User: The target is a bacterial polymer-forming cytoskeletal protein, and the binder is a nanobody. How does the starting design sit on it?

Target: MFQRRTDPFDLPSGGHEITVVLQKGCHLEGRLQFEGTARIDGSFKGEIFTPDILIIGDEAQVTGQVEADVVIISGHFSGDVYATQRVEIQAPAVVRGTIQTAILQIEEGAVFDGKTKMLGPLPGLPRQTKVN

Starting design: QVQLVESGGGLVQAGGSLRLSCAASGYDVSELSMGWFRQAPGKEREGVAAMSFTGYLTLYADSVKGRFTISRDKGKNTVYLQMDSLKPEDTATYYCAATVGSIKWSNFDHWGQGTQVTVSS

This is the structural model for those sequences.
């Protein structure tokens, strides 16, 4: 498989499609819902929802509620984070509020001031055949 | 263990409405992402509607947008599929499904028995 030069996120090969980029200097308020990966480098106030990956870059300022499978935060966030798989708080992030996730990773030098609720696995039914 | 039991299926004329229910036990529906799938004879099972555990994120198949609505009642621990403007091509066995993951169709790994919906022309 040929490796292409990718967009500024430098995603790993075989990886994620970027659907949304909010670049530095952009200011948005509202509700953003999409499939795929988003990278936020500007200001956002409101709600961000994806079943996939949300990346909040080190210059970003986000306030409100976010829900994703994976949330990666290097910037400023205030509010509620819901991630079904994991949240990564990378330096120099400052995160305030509530995090609900199965796995929480906090890098040395990052700041988290708030509460967490850790998700557990579902009690099992027998394995099912995949759909679609 | 989580158990999902569907009800509300039946025979309805084209243009009519049905409301399917999925009663969950063994787990709180507000901690699950819930979905509805359907399978017609000779076809692959397909996703119809899904709702994330927070309720903030919903997903619909293109073929049902504007006609079907997923909702839940936390007090009854039940998820609903309101089906309006039904068409014969909506005829299928409808399954309730759950996951602790995001509402991608491929993440649903817990299933109910199914309920039959038949739409006559």
């Amino acid at each position: 498989m040929f490796q292409r030069r990718t967009d500024p996120f430098d995603l790993p090969s075989g990886g994620h499609e970027i659907t949304v980029v909010l670049q530095k200097g952009c200011h948005l308020e509202g509700r953003l819902q999409f499939e795929g990966t988003a990278r936020i480098d500007g200001s956002f106030k409101g709600e961000i929802f994806t079943p996939d990956i949300l990346i909040i870059g080190d210059e970003a300022q986000v306030t409100g509620q976010v829900e994703a499978d994976v949330v990666i935060i290097s910037g400023h966030f205030s509010g509620d984070v819901y991630a079904t798989q994991r949240v990564e708080i990378q330096a120099p992030a400052v995160v305030r509020g509530t995090i609900q996730t199965a796995i929480l990773q906090i890098e040395e030098g990052a700041v988290f001031d708030g509460k967490t609720k850790m998700l557990g696995p579902l009690p099992g039914l027998p394995r099912q055949t995949k759909v679609n | 263990q989580v158990q999902l039991v569907e009800s509300g299926g039946g025979l309805v004329q084209a243009g009519g409405s049905l409301r399917l229910s999925c009663a969950a036990s063994g787990y709180d529906v507000s901690e699950l992402s819930m979905g509805w799938f359907r399978q017609a004879p000779g076809k692959e099972r397909e996703g119809v509607a899904a709702m994330s555990f927070t309720g903030y994120l919903t997903l619909y198949a293109d073929s049902v947008k504007g006609r079907f609505t997923i909702s839940r009642d936390k007090g009854k621990n039940t998820v609903y599929l309101q089906m309006d403007s039904l068409k014969p091509e909506d005829t299928a066995t409808y399954y309730c499904a759950a996951t602790v993951g995001s509402i991608k169709w491929s993440n649903f790994d817990h299933w109910g028995q199914g309920t039959q919906v038949t739409v006559s022309s």

Model: All structures and effects here are predicted; none rests on a binding measurement. Numbering runs sequentially along each chain, not by an antibody scheme.

The binder's CDR2 lies against the target's strands: S52 and T54 hydrogen-bond to target E67, while F53, Y56 and L57 pack nearby. In CDR3, S102 and K104 meet target P51, and K104 forms a salt bridge with target D52. The binder's Y27, L32 and V100 rest on the target loop around L122.

User: Does T58I/V100A loosen the binder's hold?

Model: No, the predicted hold becomes much firmer, and this design becomes the baseline. In CDR2, I58 keeps the backbone hydrogen bond to target Q33. In CDR3, V100 packs on target L122, whereas A100 only grazes it and T84. Binder Y27 gains packing on target L125. A smaller side chain may let that target loop settle, but neither mutation can take the credit alone.

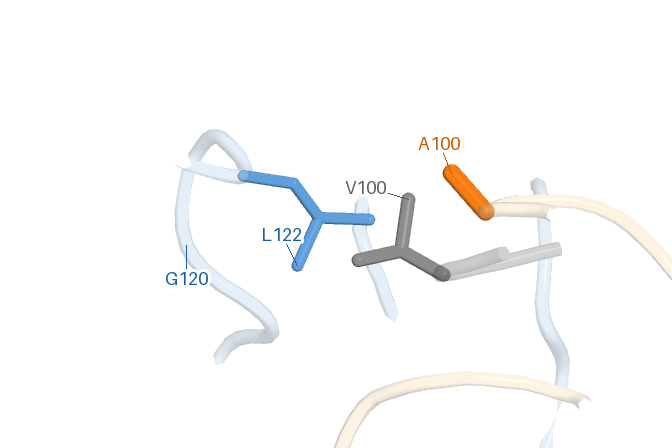
V100A near target G120 and L122, with the old side chain gray, the new one orange and target residues blue. Here and below, any dashes link polar atoms that lie close in one sampled model; the text follows the consensus of the predictions, so the two can differ.

User: What does E31D/Y56R do to affinity?

Model: It lowers predicted affinity sharply. Binder residue 31, in CDR1, makes only glancing contact either way. Y56 packs on target F49, Q65 and Y82; R56 keeps F49 and hydrogen-bonds to Q65 but loses Y82. Binder L57 also comes off target T50 and P51. The blame cannot yet be divided.

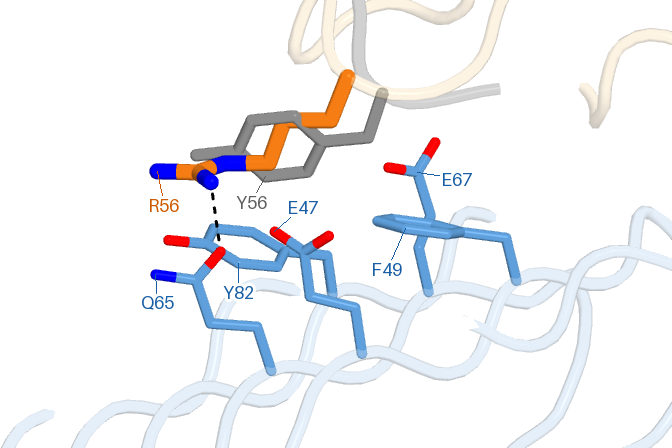
Y56R beside target F49, Q65 and Y82.

User: Does Y56R alone reduce binding?

Model: Yes, predicted binding falls, though less than with the pair, so E31D probably adds harm. Arginine again trades packing on target Y82 for a hydrogen bond to Q65. A flat ring seems to suit this aromatic patch better than a flexible, charged chain.

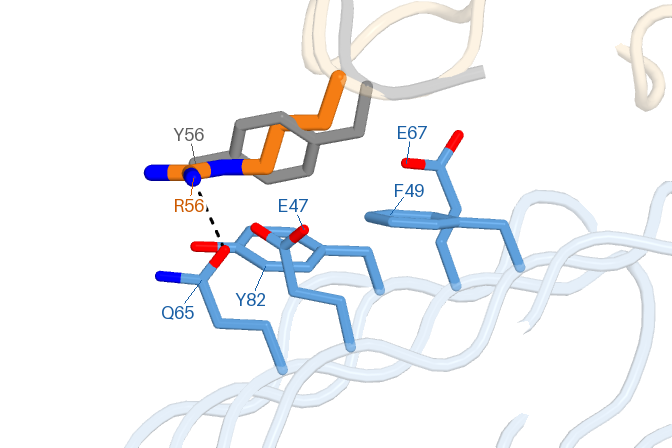
Y56R among target E47, F49, Q65, E67 and Y82.

User: Does binding survive Y56R/D109Y intact?

Model: No, it is predicted to weaken. In CDR3, Y109 packs on target L125, which D109 only brushes. But R56 makes the same trade, binder Y27 loses target L125, and binder F53 loses target Q100. The baseline stands.

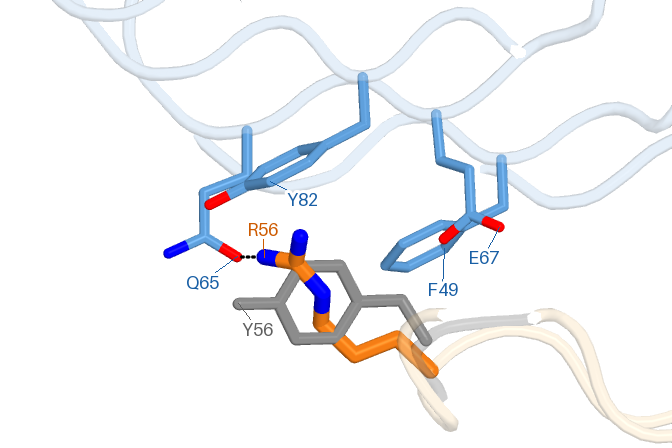
Y56R with target F49, Q65, E67 and Y82.

User: Does T54L reduce the binder's grip?

Model: Yes, the predicted grip is greatly reduced. T54 hydrogen-bonds to target E67 and packs on E67 and Y82. With leucine, the binder cannot be placed reliably, so the new contacts are unknown. Losing a hydroxyl and adding greasy bulk beside a carboxylate is a plausible cause.

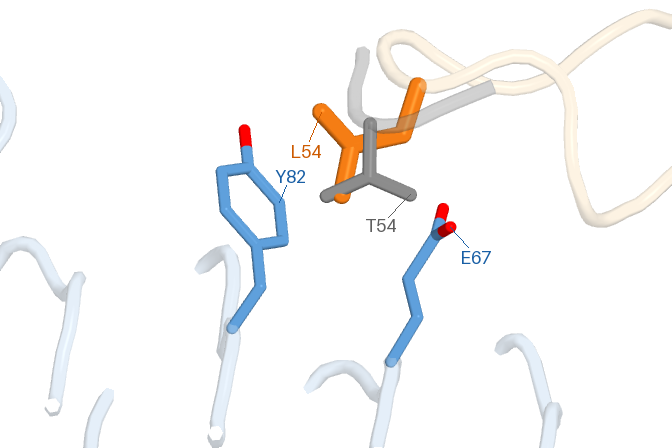
T54L next to target E67 and Y82.

User: How does I103P affect affinity?

Model: It raises predicted affinity, and the baseline now carries T58I/V100A/I103P. Both isoleucine and proline only skim target P51, so direct contact does not explain the gain. Elsewhere, binder S102 gains a backbone hydrogen bond to target T84, and binder Y27 bonds to the backbone of target L125. Proline restricts the backbone and may hold CDR3 in a useful shape.

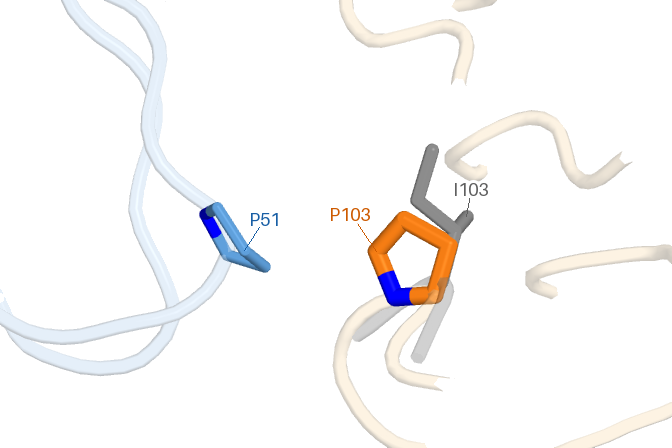
I103P beside target P51.

User: Does F53I/D109Y reduce binding?

Model: Yes, it reduces predicted binding. F53 spans target Y82, T84, Q100 and L119, while I53 reaches only Y82. Y109 picks up target P126, but binder L32 loses target L122 and binder Y56 loses target Y82. The missing ring is the likelier cause, though this pair does not isolate it.

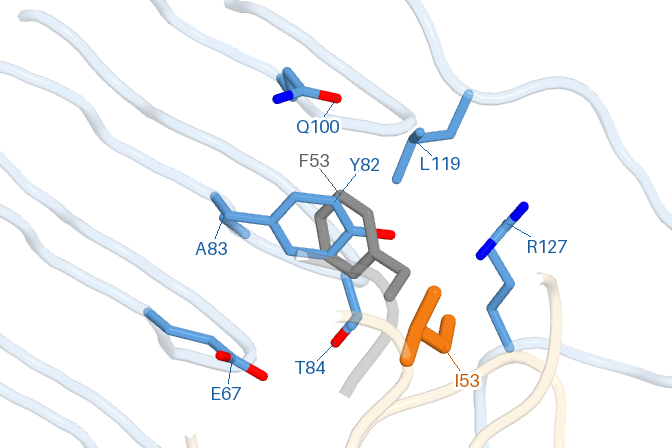
F53I amid target Y82, T84, Q100 and L119.

User: With P103 in place, does binding survive Y56R/D109Y?

Model: No, it weakens in this prediction too. R56 hydrogen-bonds to target R31 and Q65 but gives up Y82. Y109 packs on target L125 and P126, while binder Y27 loses its bond to L125. The added contacts apparently do not repay the losses.

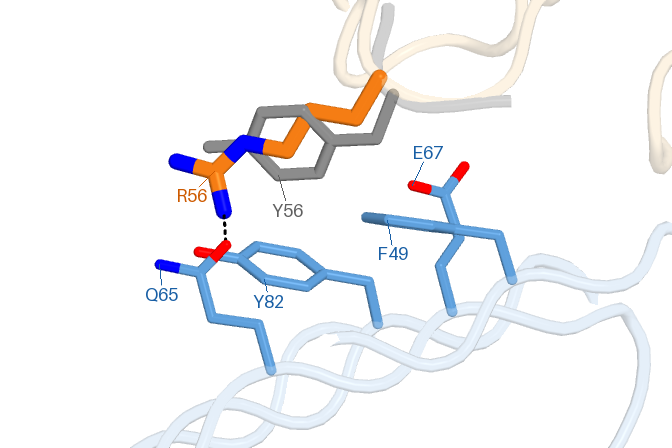
Y56R near target F49, Q65 and Y82.

User: Does Y56R/I58T loosen the hold?

Model: Yes, the modelled hold is far looser. R56 keeps target Y82 this time, so losing that contact cannot be arginine's whole problem. Back at threonine, binder residue 58 loses its backbone hydrogen bond to target Q33. The drop exceeds that of Y56R alone on the earlier baseline, hinting that isoleucine helps, perhaps by favoring an extended backbone.

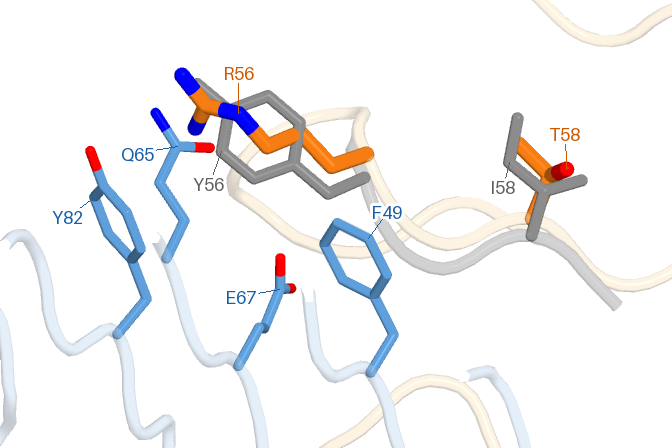
Y56R from the Y56R/I58T design, with target F49, Q65, E67 and Y82.

User: What does F53I/I58T do to affinity?

Model: It lowers computed affinity greatly. Of the four target residues that F53 touches, I53 again keeps only Y82, and binder L32 and Y56 lose packing as before. T58 retains the bond to target Q33 here, so the visible damage centers on residue 53.

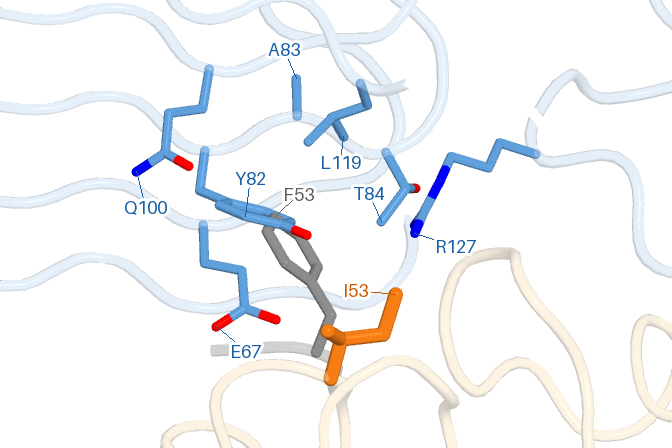
F53I with target Y82, T84, Q100 and L119.

User: Does Y27V reduce binding?

Model: No, predicted binding holds about level, and the baseline keeps Y27. This CDR1 tyrosine packs on target L122, P123 and L125 and hydrogen-bonds to their backbone. Valine keeps only the packing on L122, while binder V2 picks up L125. The tyrosine's many contacts seem to matter less than they appear to, perhaps because this target loop is adaptable.

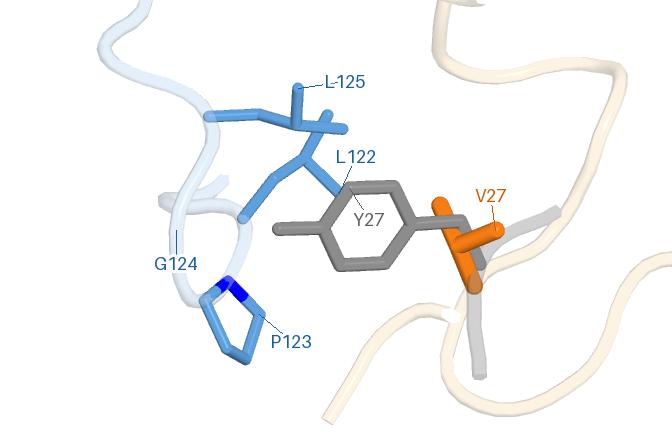
Y27V against target L122, P123 and L125.

User: Does binding come through T54S/L59M intact?

Model: Yes, it is predicted to be essentially intact, and the baseline is unchanged. S54 keeps the hydrogen bond to target E67 and the packing on Y82, while M59 rests on target E35 as L59 does. Set against T54L, this suggests that residue 54 needs a small side chain with a hydroxyl.

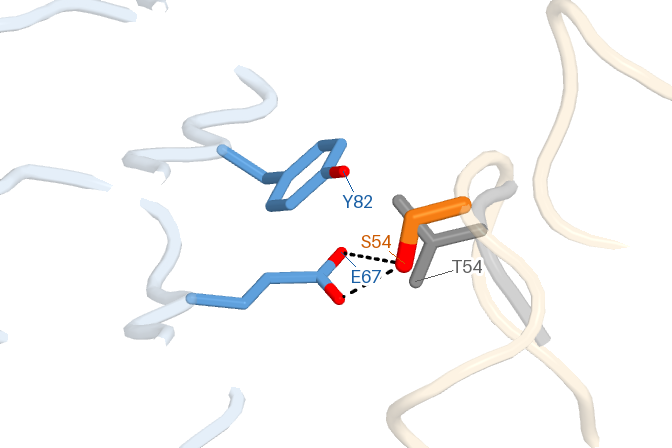
T54S beside target E67 and Y82.

User: Does F53I by itself weaken the grip?

Model: Yes, the predicted grip is much weaker. In place of phenylalanine's broad packing, isoleucine only grazes target E67, Y82, T84 and R127. Binder L32 and Y56 lose packing again, so the ring probably both fills its site and steadies its neighbors. The milder drop with F53I/D109Y hints that Y109 partly compensates there.

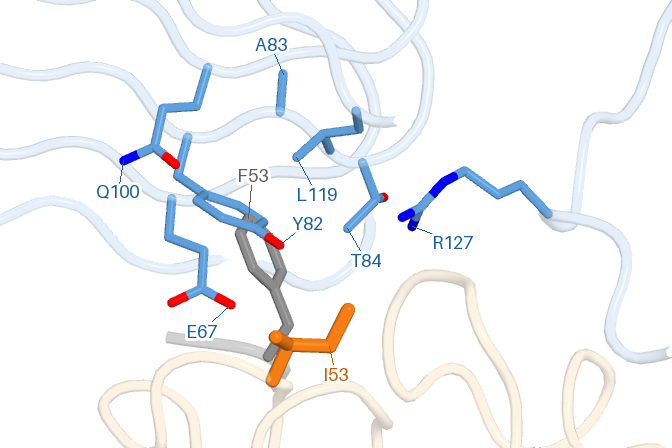
F53I surrounded by target E67, Y82, T84, Q100, L119 and R127.

User: What does Y27P/T99K do to affinity?

Model: It lowers expected affinity steeply, and no trustworthy binding position emerges. In the baseline, Y27 lies along the target's L122 loop, and T99 in CDR3 just brushes target L125. Since valine is tolerated at 27, losing the ring is an unlikely explanation. Proline may distort CDR1, or lysine may bring bulk and charge where neither fits.

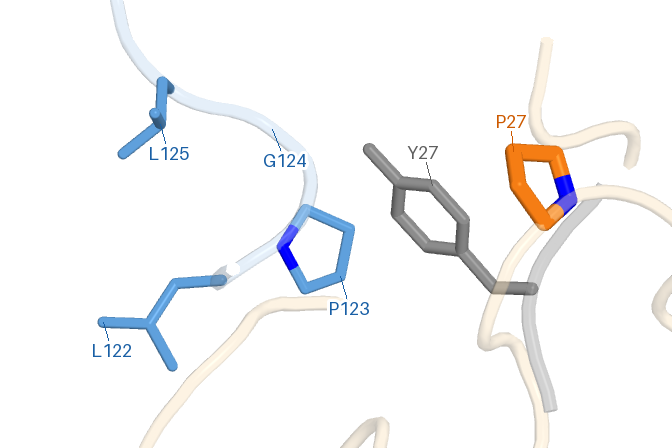
Y27P near target L122, P123 and L125.

User: Does A100M reduce binding?

Model: Yes, predicted binding drops. In the baseline, A100 packs on target L125 and R127; methionine meets P121 and L122 instead. Binder Y27 loses its packing on L125 and its bonds to P123 and L125. The longer side chain seems to displace the target loop, which agrees with the gain in the design that introduces V100A.

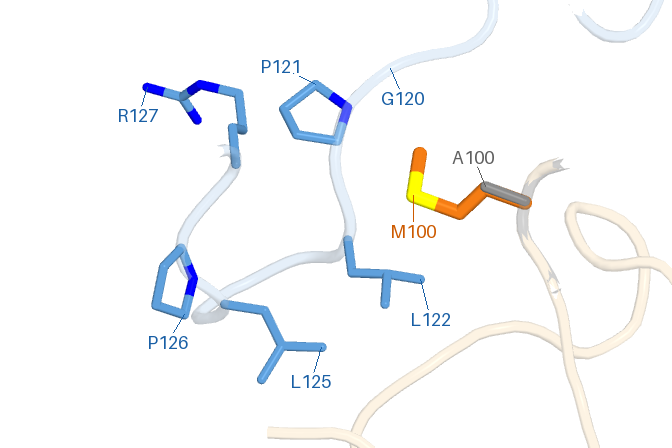
A100M with target P121, L122, L125 and R127.

User: Which design is best overall, and what does this target want?

Model: The best is T58I/V100A/I103P, predicted to bind far better than the start, with moderate confidence in its modelled interface.

Final design: QVQLVESGGGLVQAGGSLRLSCAASGYDVSELSMGWFRQAPGKEREGVAAMSFTGYLILYADSVKGRFTISRDKGKNTVYLQMDSLKPEDTATYYCAATAGSPKWSNFDHWGQGTQVTVSS

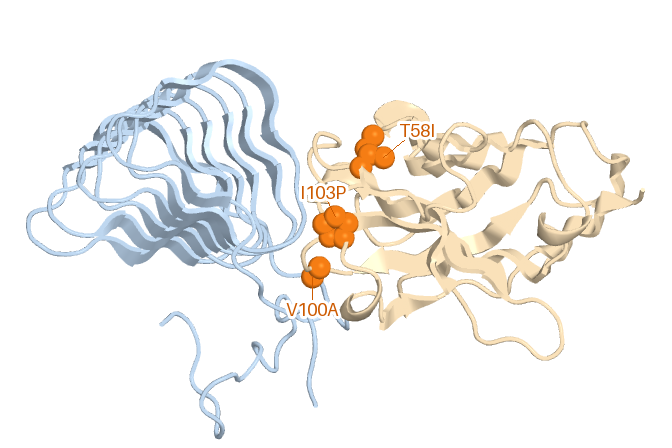
The whole final complex, with the target pale blue, the binder pale orange and the side chains that differ from the start as orange spheres.

The predictions favor an interface carried by the binder's CDR2: an aromatic ring at 53 across target Y82, T84, Q100 and L119, a small hydroxyl side chain at 54 for target E67, and tyrosine at 56 against target F49 and Y82. Isoleucine at 58 probably helps. In CDR3 they favor a small residue at 100 and proline at 103. Binder L57, S102 and K104 surround target P51, but no mutation tests them.

The binder's position 27 tolerates valine, and 59 appears to accept methionine. The predictions argue against isoleucine at 53, leucine at 54, arginine at 56, methionine at 100 and the Y27P/T99K pair. They favor keeping the CDR2 rings over trading them for extra contacts elsewhere.